# Mutating a minibinder against Cbei_0205

The starting design is a 70-residue minibinder with three helices, and it has no well-defined position on its target, the uncharacterized protein Cbei_0205 from Clostridium beijerinckii.

Target sequence: MDRFNCILNDTEYIYYLKRNKKFEKDRKFCKHNLKHFLDVARIAQLINLEESLGFNKEIIYTTAILHDIGKSLQYENGTPHEISSWEISKEILHNYRYNEEEIEIIKQGILGHRDKKSENFAQLMYRADKLSRLCISCKSIDECNWGDEKKNFKIYY

Starting design: QLELLDFPDADLDAADIAELQEFARDIQAMSDEEAYEELMRRGQRRPLAAIKAMFRVQRRVARERRRARQ

The structures here are models, so every effect on binding is a prediction, not a measurement. Each trial mutates the incumbent, the best design so far, and is compared with it. Residues belong to the binder unless identified as the target's.

## Trial 1: Y36->K, G43->A, K52->L

With Y36->K and G43->A in helix 2 and K52->L in helix 3, predicted affinity is about the same. One lysine appears and another disappears, preserving net charge, but neither design docks reliably enough to assign contacts. The starting design remains the incumbent.

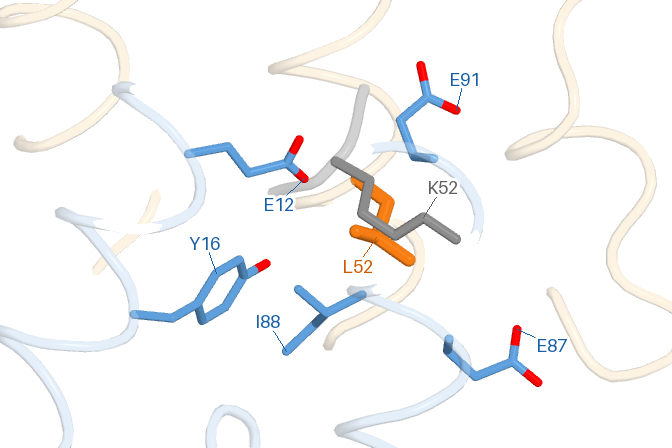
K52->L, with the old side chain gray, the new one orange, and target E12, Y16, E87, I88 and E91 blue. Each close-up shows one of several predicted models, with close polar atoms joined by dashes; the text goes by what most predictions agree on, which may be fewer bonds.

## Trial 2: A29->P, M40->Y

A29->P in a loop and M40->Y in helix 2 give slightly higher predicted affinity, and both are carried forward. Proline may stiffen the loop, and tyrosine offers an aromatic packing surface, but with the pose still uncertain, no contact explains the gain.

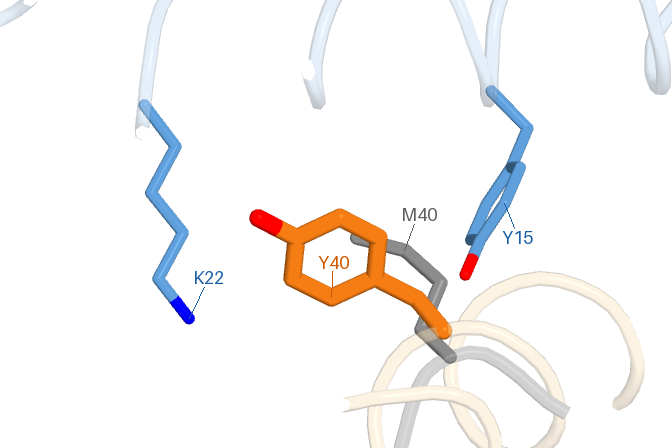
M40->Y beside target Y15 and K22.

## Trial 3: R45->Y, I51->V

After R45->Y and I51->V, predicted affinity is lower, so the incumbent stays. The loop before helix 3 trades a charge for a ring, and the helix loses a methyl group. Neither design has dependable contacts that could identify the cause.

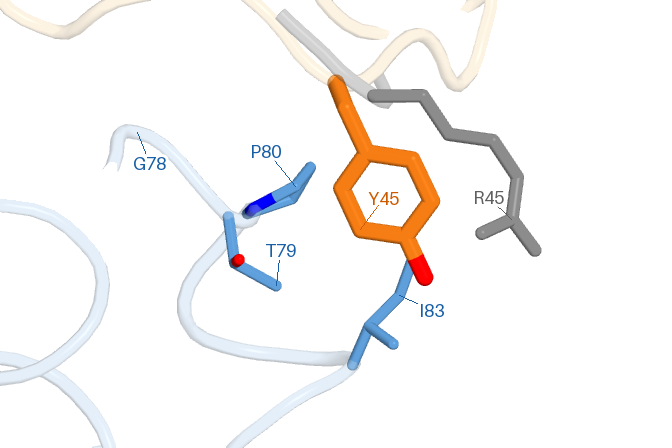
R45->Y with target G78, T79, P80 and I83, the old binder overlaid on the new pose.

## Trial 4: P8->L, A53->G, F55->H

Combining P8->L, A53->G and F55->H lowers predicted affinity, and the set is dropped. Removing a loop proline and putting glycine in helix 3 could loosen the fold, while histidine is more polar than phenylalanine. Without a settled pose, these explanations are conjecture.

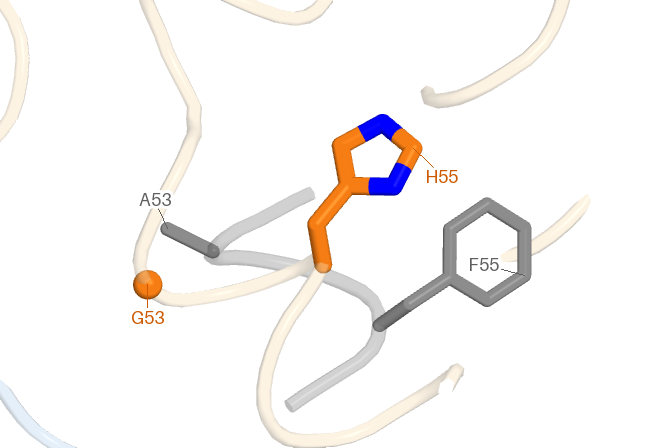
F55->H and A53->G in overlay, with no target residue close enough to draw.

## Trial 5: K52->H

K52->H alone makes predicted affinity lower and is discarded. A shorter, mostly neutral ring appears to suit this helix 3 position less than flexible lysine does, although the uncertain docking leaves the reason open.

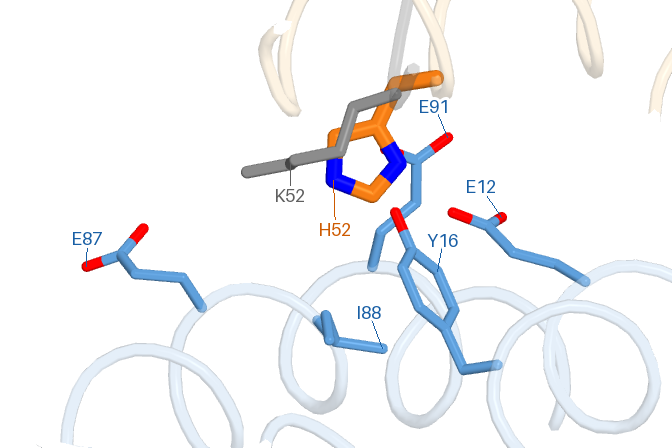
K52->H among target E12, Y16, E87, I88 and E91.

## Trial 6: L48->M, F55->K

The helix 3 pair L48->M and F55->K yields lower predicted affinity and is not kept. Flexible methionine and charged lysine may make a poorer hydrophobic surface, but there is no reliable interface to confirm this.

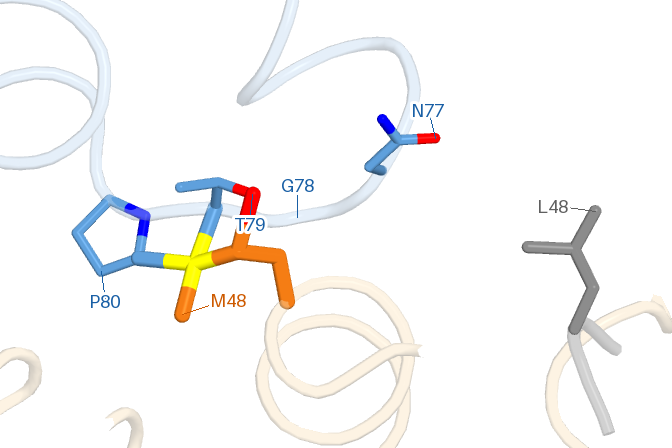
L48->M in overlay near target N77, G78, T79 and P80.

## Trial 7: Y36->D, Y40->D, I51->V

Y36->D, Y40->D and I51->V leave predicted affinity essentially unchanged, and the incumbent stands. Two rings on helix 2 become small acids, and a helix 3 side chain shortens. Because neither design is firmly placed, this tolerance says little about a formed interface.

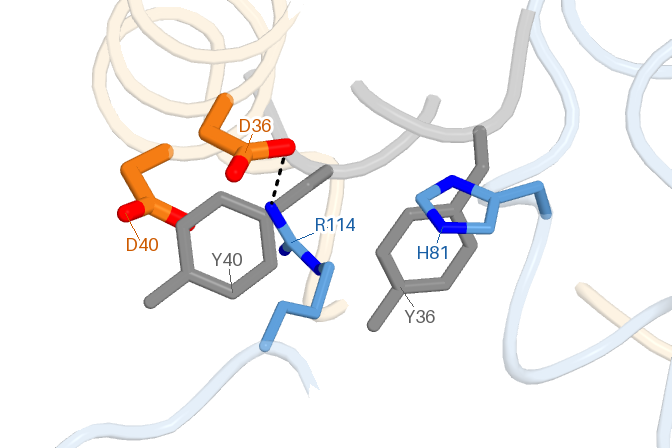
Y36->D and Y40->D in overlay with target H81 and R114.

## Trial 8: Y36->K, Q44->E

With Y36->K in helix 2 and Q44->E in the following loop, predicted affinity is lower, and the pair is set aside. Both introduce charges, but their partners, if any, cannot be identified.

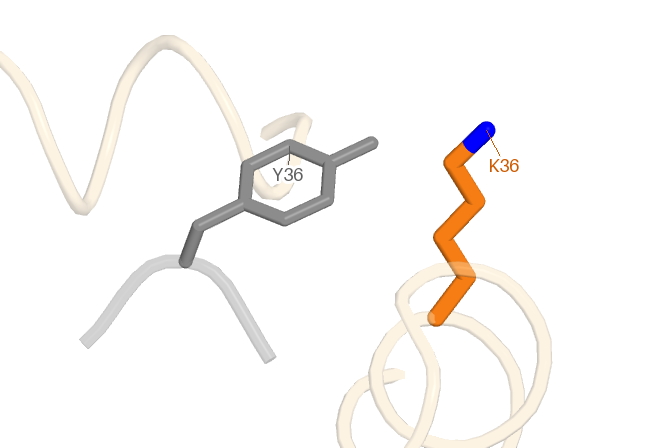
Y36->K in overlay, with no target residue within drawing range.

## Trial 9: Q44->T, F55->R, R56->N

Q44->T, F55->R and R56->N produce little change in predicted affinity, so the incumbent is retained. This variant does adopt a defined pose. In the loop, T44 makes a backbone hydrogen bond to target R19. On helix 3, R55 forms salt bridges with target E12 and E91, while N56 finds no lasting partner. Plausible charge pairs do not guarantee a better design.

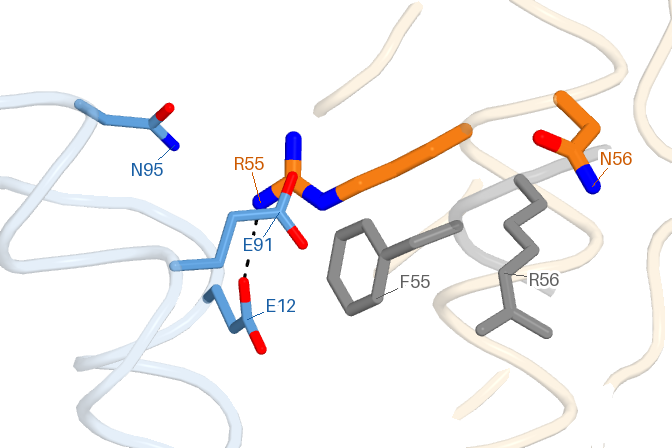
F55->R and R56->N in overlay with target E12, E91 and N95.

## Trial 10: E22->R, G43->A, K52->L

For E22->R, G43->A and K52->L, predicted affinity is slightly higher, and all three join the incumbent, which now has a defined pose. The methyl group of A43 rests against target Y15. L52 only grazes target E12, Y16, E87, I88 and E91, and R22 in helix 1 makes no persistent contact.

A43 and L52 brought no gain alongside K36 in trial 1, so their value may depend on other residues, such as Y40, which also meets target Y15.

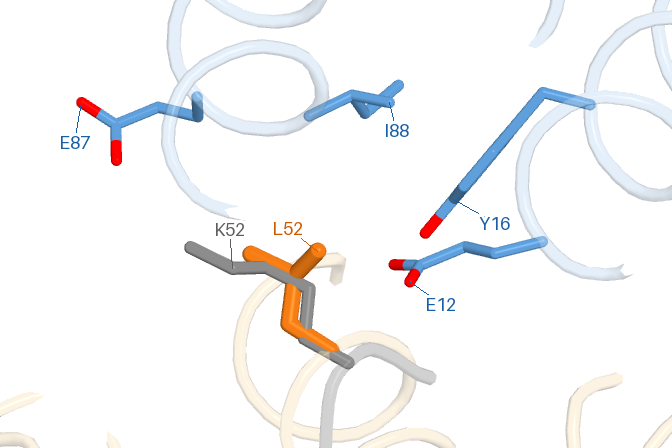
K52->L beside target E12, Y16, E87 and I88.

## Trial 11: Y40->W, I51->F, R56->Y

Introducing Y40->W, I51->F and R56->Y lowers predicted affinity, and none is kept. In the incumbent, Y40 lies against target Y15, I51 meets target Y15 and Y16, and R56 forms a salt bridge with target E91. The variant no longer docks reliably, perhaps because larger rings crowd the target's tyrosines or because the charge pair is gone.

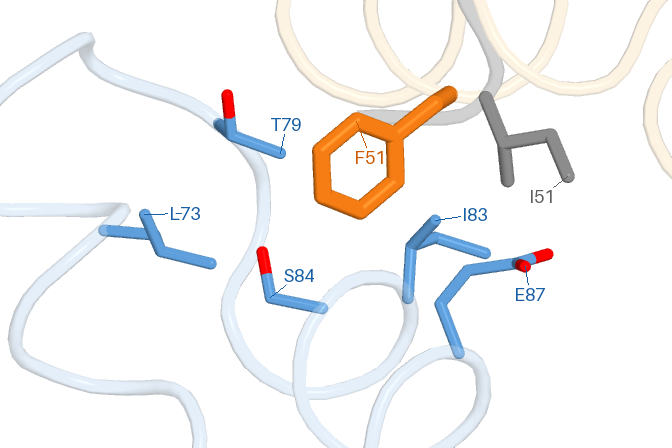
I51->F in overlay with target L73, T79, I83, S84 and E87.

## Trial 12: Y36->F, Y40->F, F55->N

Y36->F, Y40->F and F55->N result in lower predicted affinity, leaving the incumbent in place. All three original rings contact target Y15, with Y36 also reaching target T11 and F55 target E12. The pose now becomes uncertain. Losing the F55 ring is a plausible cause, but it cannot be separated from losing the two hydroxyls.

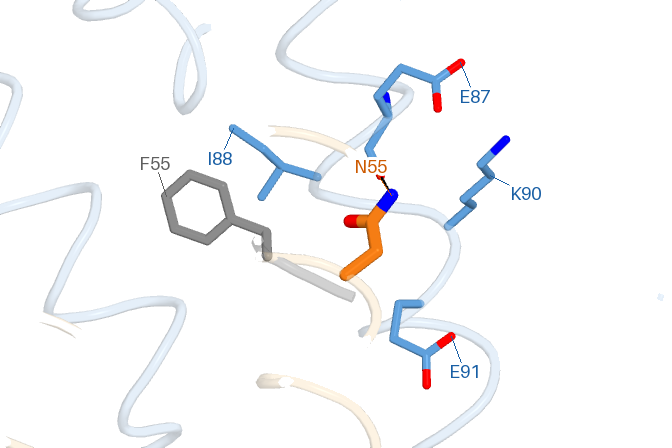
F55->N in overlay with target E87, I88, K90 and E91.

## Trial 13: Q44->E, R46->K, A62->E

Together, Q44->E, R46->K and A62->E nudge predicted affinity slightly higher and are adopted. Loop residue 44 skims target K22 before and after, but now carries a complementary charge, which may help. K46 loses the arginine's faint contact with target E76, and position 62 in helix 3 stays off the interface.

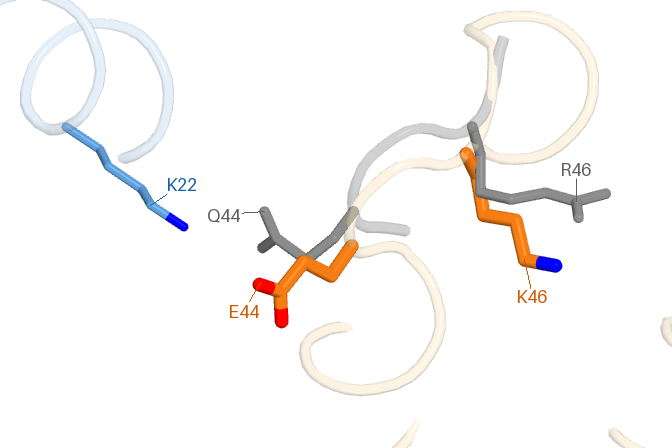
Q44->E and R46->K with target K22.

## Trial 14: R45->G

With R45->G, predicted affinity is far higher, and this variant becomes the incumbent. Arginine and glycine both merely brush target E76, so direct contacts do not explain the gain. Glycine removes bulk and permits unusual backbone angles, which may let the loop seat helices 2 and 3 more comfortably.

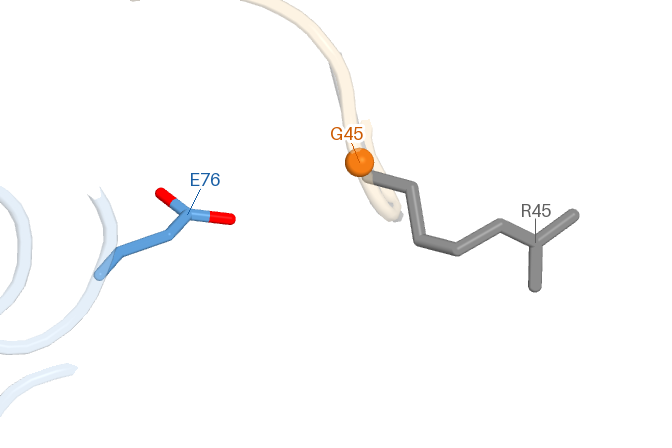
R45->G near target E76.

## Trial 15: Y36->K, Q58->L

Y36->K and Q58->L hold predicted affinity about level and are not adopted. K36 sits against target T11 as tyrosine did, suggesting that this contact needs no ring. Position 58 in helix 3 engages the target in neither form. Nearby, R59 trades its salt bridge with target E91 for one with target D10 and gains packing against target E12 and N95.

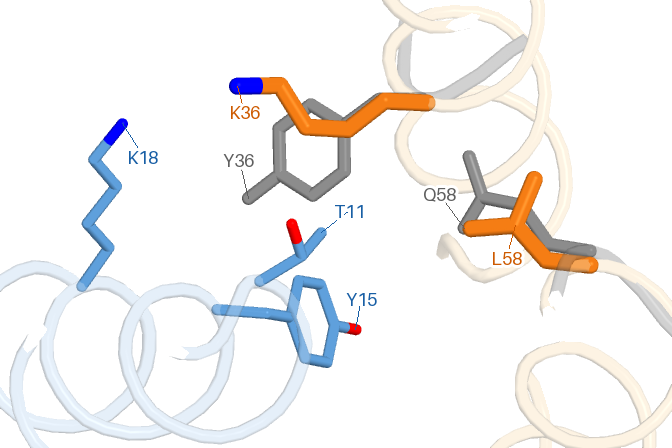
Y36->K and Q58->L with target T11, Y15 and K18.

## Trial 16: E3->D, A14->P

After E3->D near the N terminus and A14->P in helix 1, predicted affinity is much the same, and the incumbent stays. Neither position holds a target contact. Elsewhere, D9 gains a salt bridge with target K90 but approaches the like charges of target E87 and E91, while R59 loses its bridge to target E91. These effects may cancel.

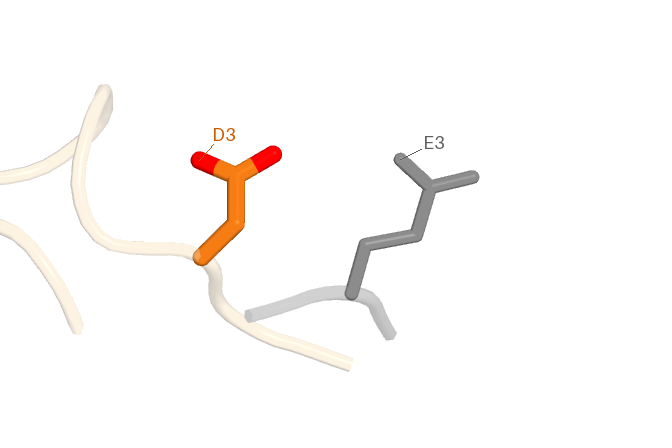
E3->D in overlay, with no target residue near enough to show.

## Trial 17: L12->N, F23->L, R63->E

L12->N, F23->L and R63->E send predicted affinity far lower and are rejected. The original residues, in a loop, helix 1 and helix 3 respectively, have no stable target contacts, yet the defined pose is lost. The cause may be indirect, such as disturbed hydrophobic packing or charge balance within the binder.

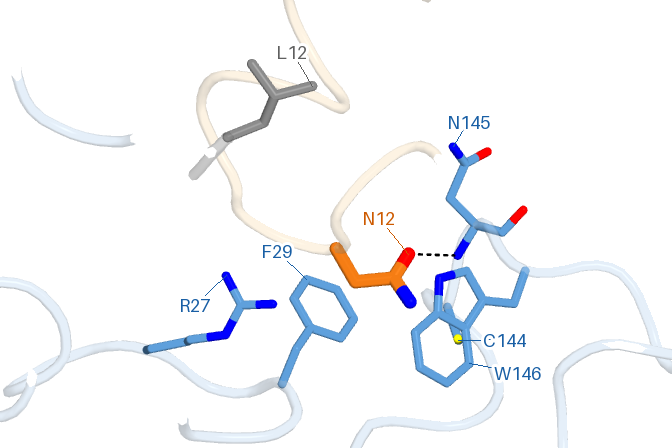
L12->N in overlay with target R27, F29, C144, N145 and W146.

## Trial 18: Y36->W, L52->H, R56->D

Under Y36->W, L52->H and R56->D, predicted affinity is far lower, so the incumbent remains. W36 keeps the contact with target T11, and H52 replaces leucine's glancing contacts with hydrogen bonds to target E12 and E91. However, D56 loses the arginine's packing and salt bridge with target E91, and R59 shifts its bridge from that residue to target D10. L48 also loses packing against target S84, and I51 against target Y16.

The new hydrogen bonds apparently cannot offset these losses. Aspartate is probably a poor match for this acidic patch, though histidine, unfavorable in trial 5, may share the blame.

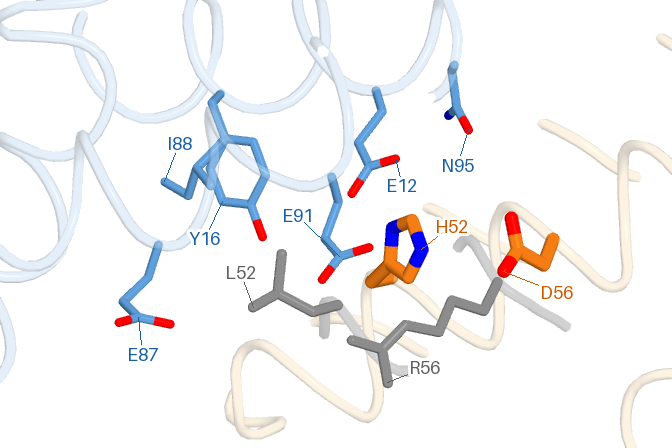
L52->H and R56->D with target E12, Y16, E87, I88, E91 and N95.

## Trial 19: Y40->I, I51->D, F55->H

Y40->I, I51->D and F55->H make predicted affinity much lower and are discarded. All three original side chains press against target Y15, and the variant has no dependable pose. Burying aspartate where I51 meets target Y15 and Y16 would probably be costly, but this trial does not isolate that effect.

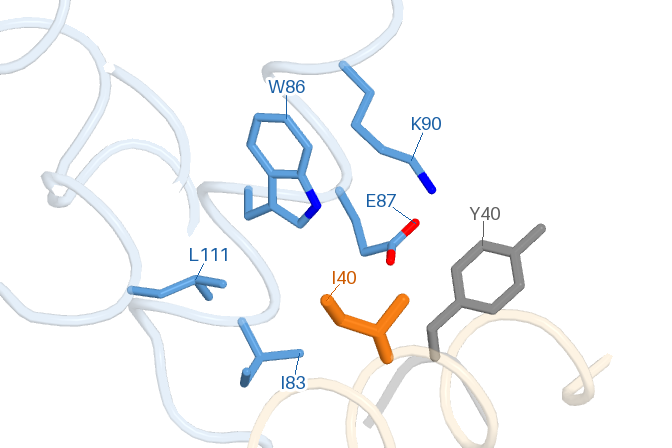
Y40->I in overlay with target I83, W86, E87, K90 and L111.

## The resulting design

The best design is that of trial 14, carrying E22->R, A29->P, M40->Y, G43->A, Q44->E, R45->G, R46->K, K52->L and A62->E. Its predicted affinity is far higher than the starting design's, and its interface is modelled with moderate confidence.

Final sequence: QLELLDFPDADLDAADIAELQRFARDIQPMSDEEAYEELYRRAEGKPLAAILAMFRVQRRVERERRRARQ

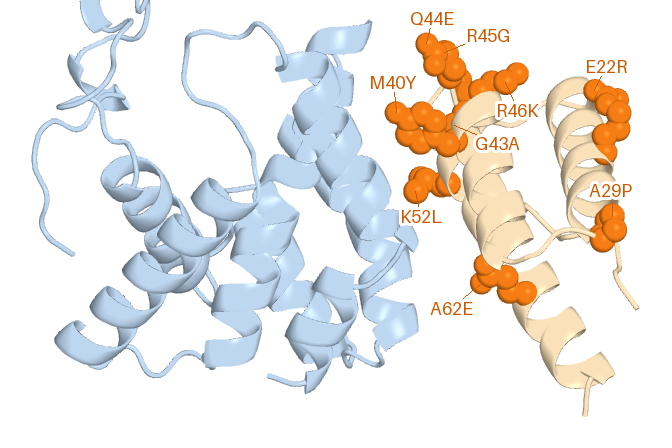
The final complex, with the target pale blue, the binder pale orange, and side chains that differ from the start as orange spheres.

## What this target wants from a binder

The predictions favor hydrophobic packing around target Y15 and Y16. Aromatic Y40 and F55, small A43 and aliphatic I51 gather on target Y15. I51 also meets target Y16, and aliphatic L48 covers target Y16, S84 and I88. Position 36, against target T11, appears more permissive.

They also favor complementary charges beside this patch: R56 pairs with target E91, R59 with target E12 and E91, and, in the final model, E44 with target K22. Glycine at loop position 45 gives the only large gain traced to one mutation, despite scarcely meeting the target.

The predictions disfavor histidine at 52. Combined mutations, where blame is less certain, also argue against removing the positive charge at 56, putting a bulky or acidic residue at 51, replacing F55 with histidine or asparagine, and disturbing residues such as L12 and F23 that may support the binder's own fold.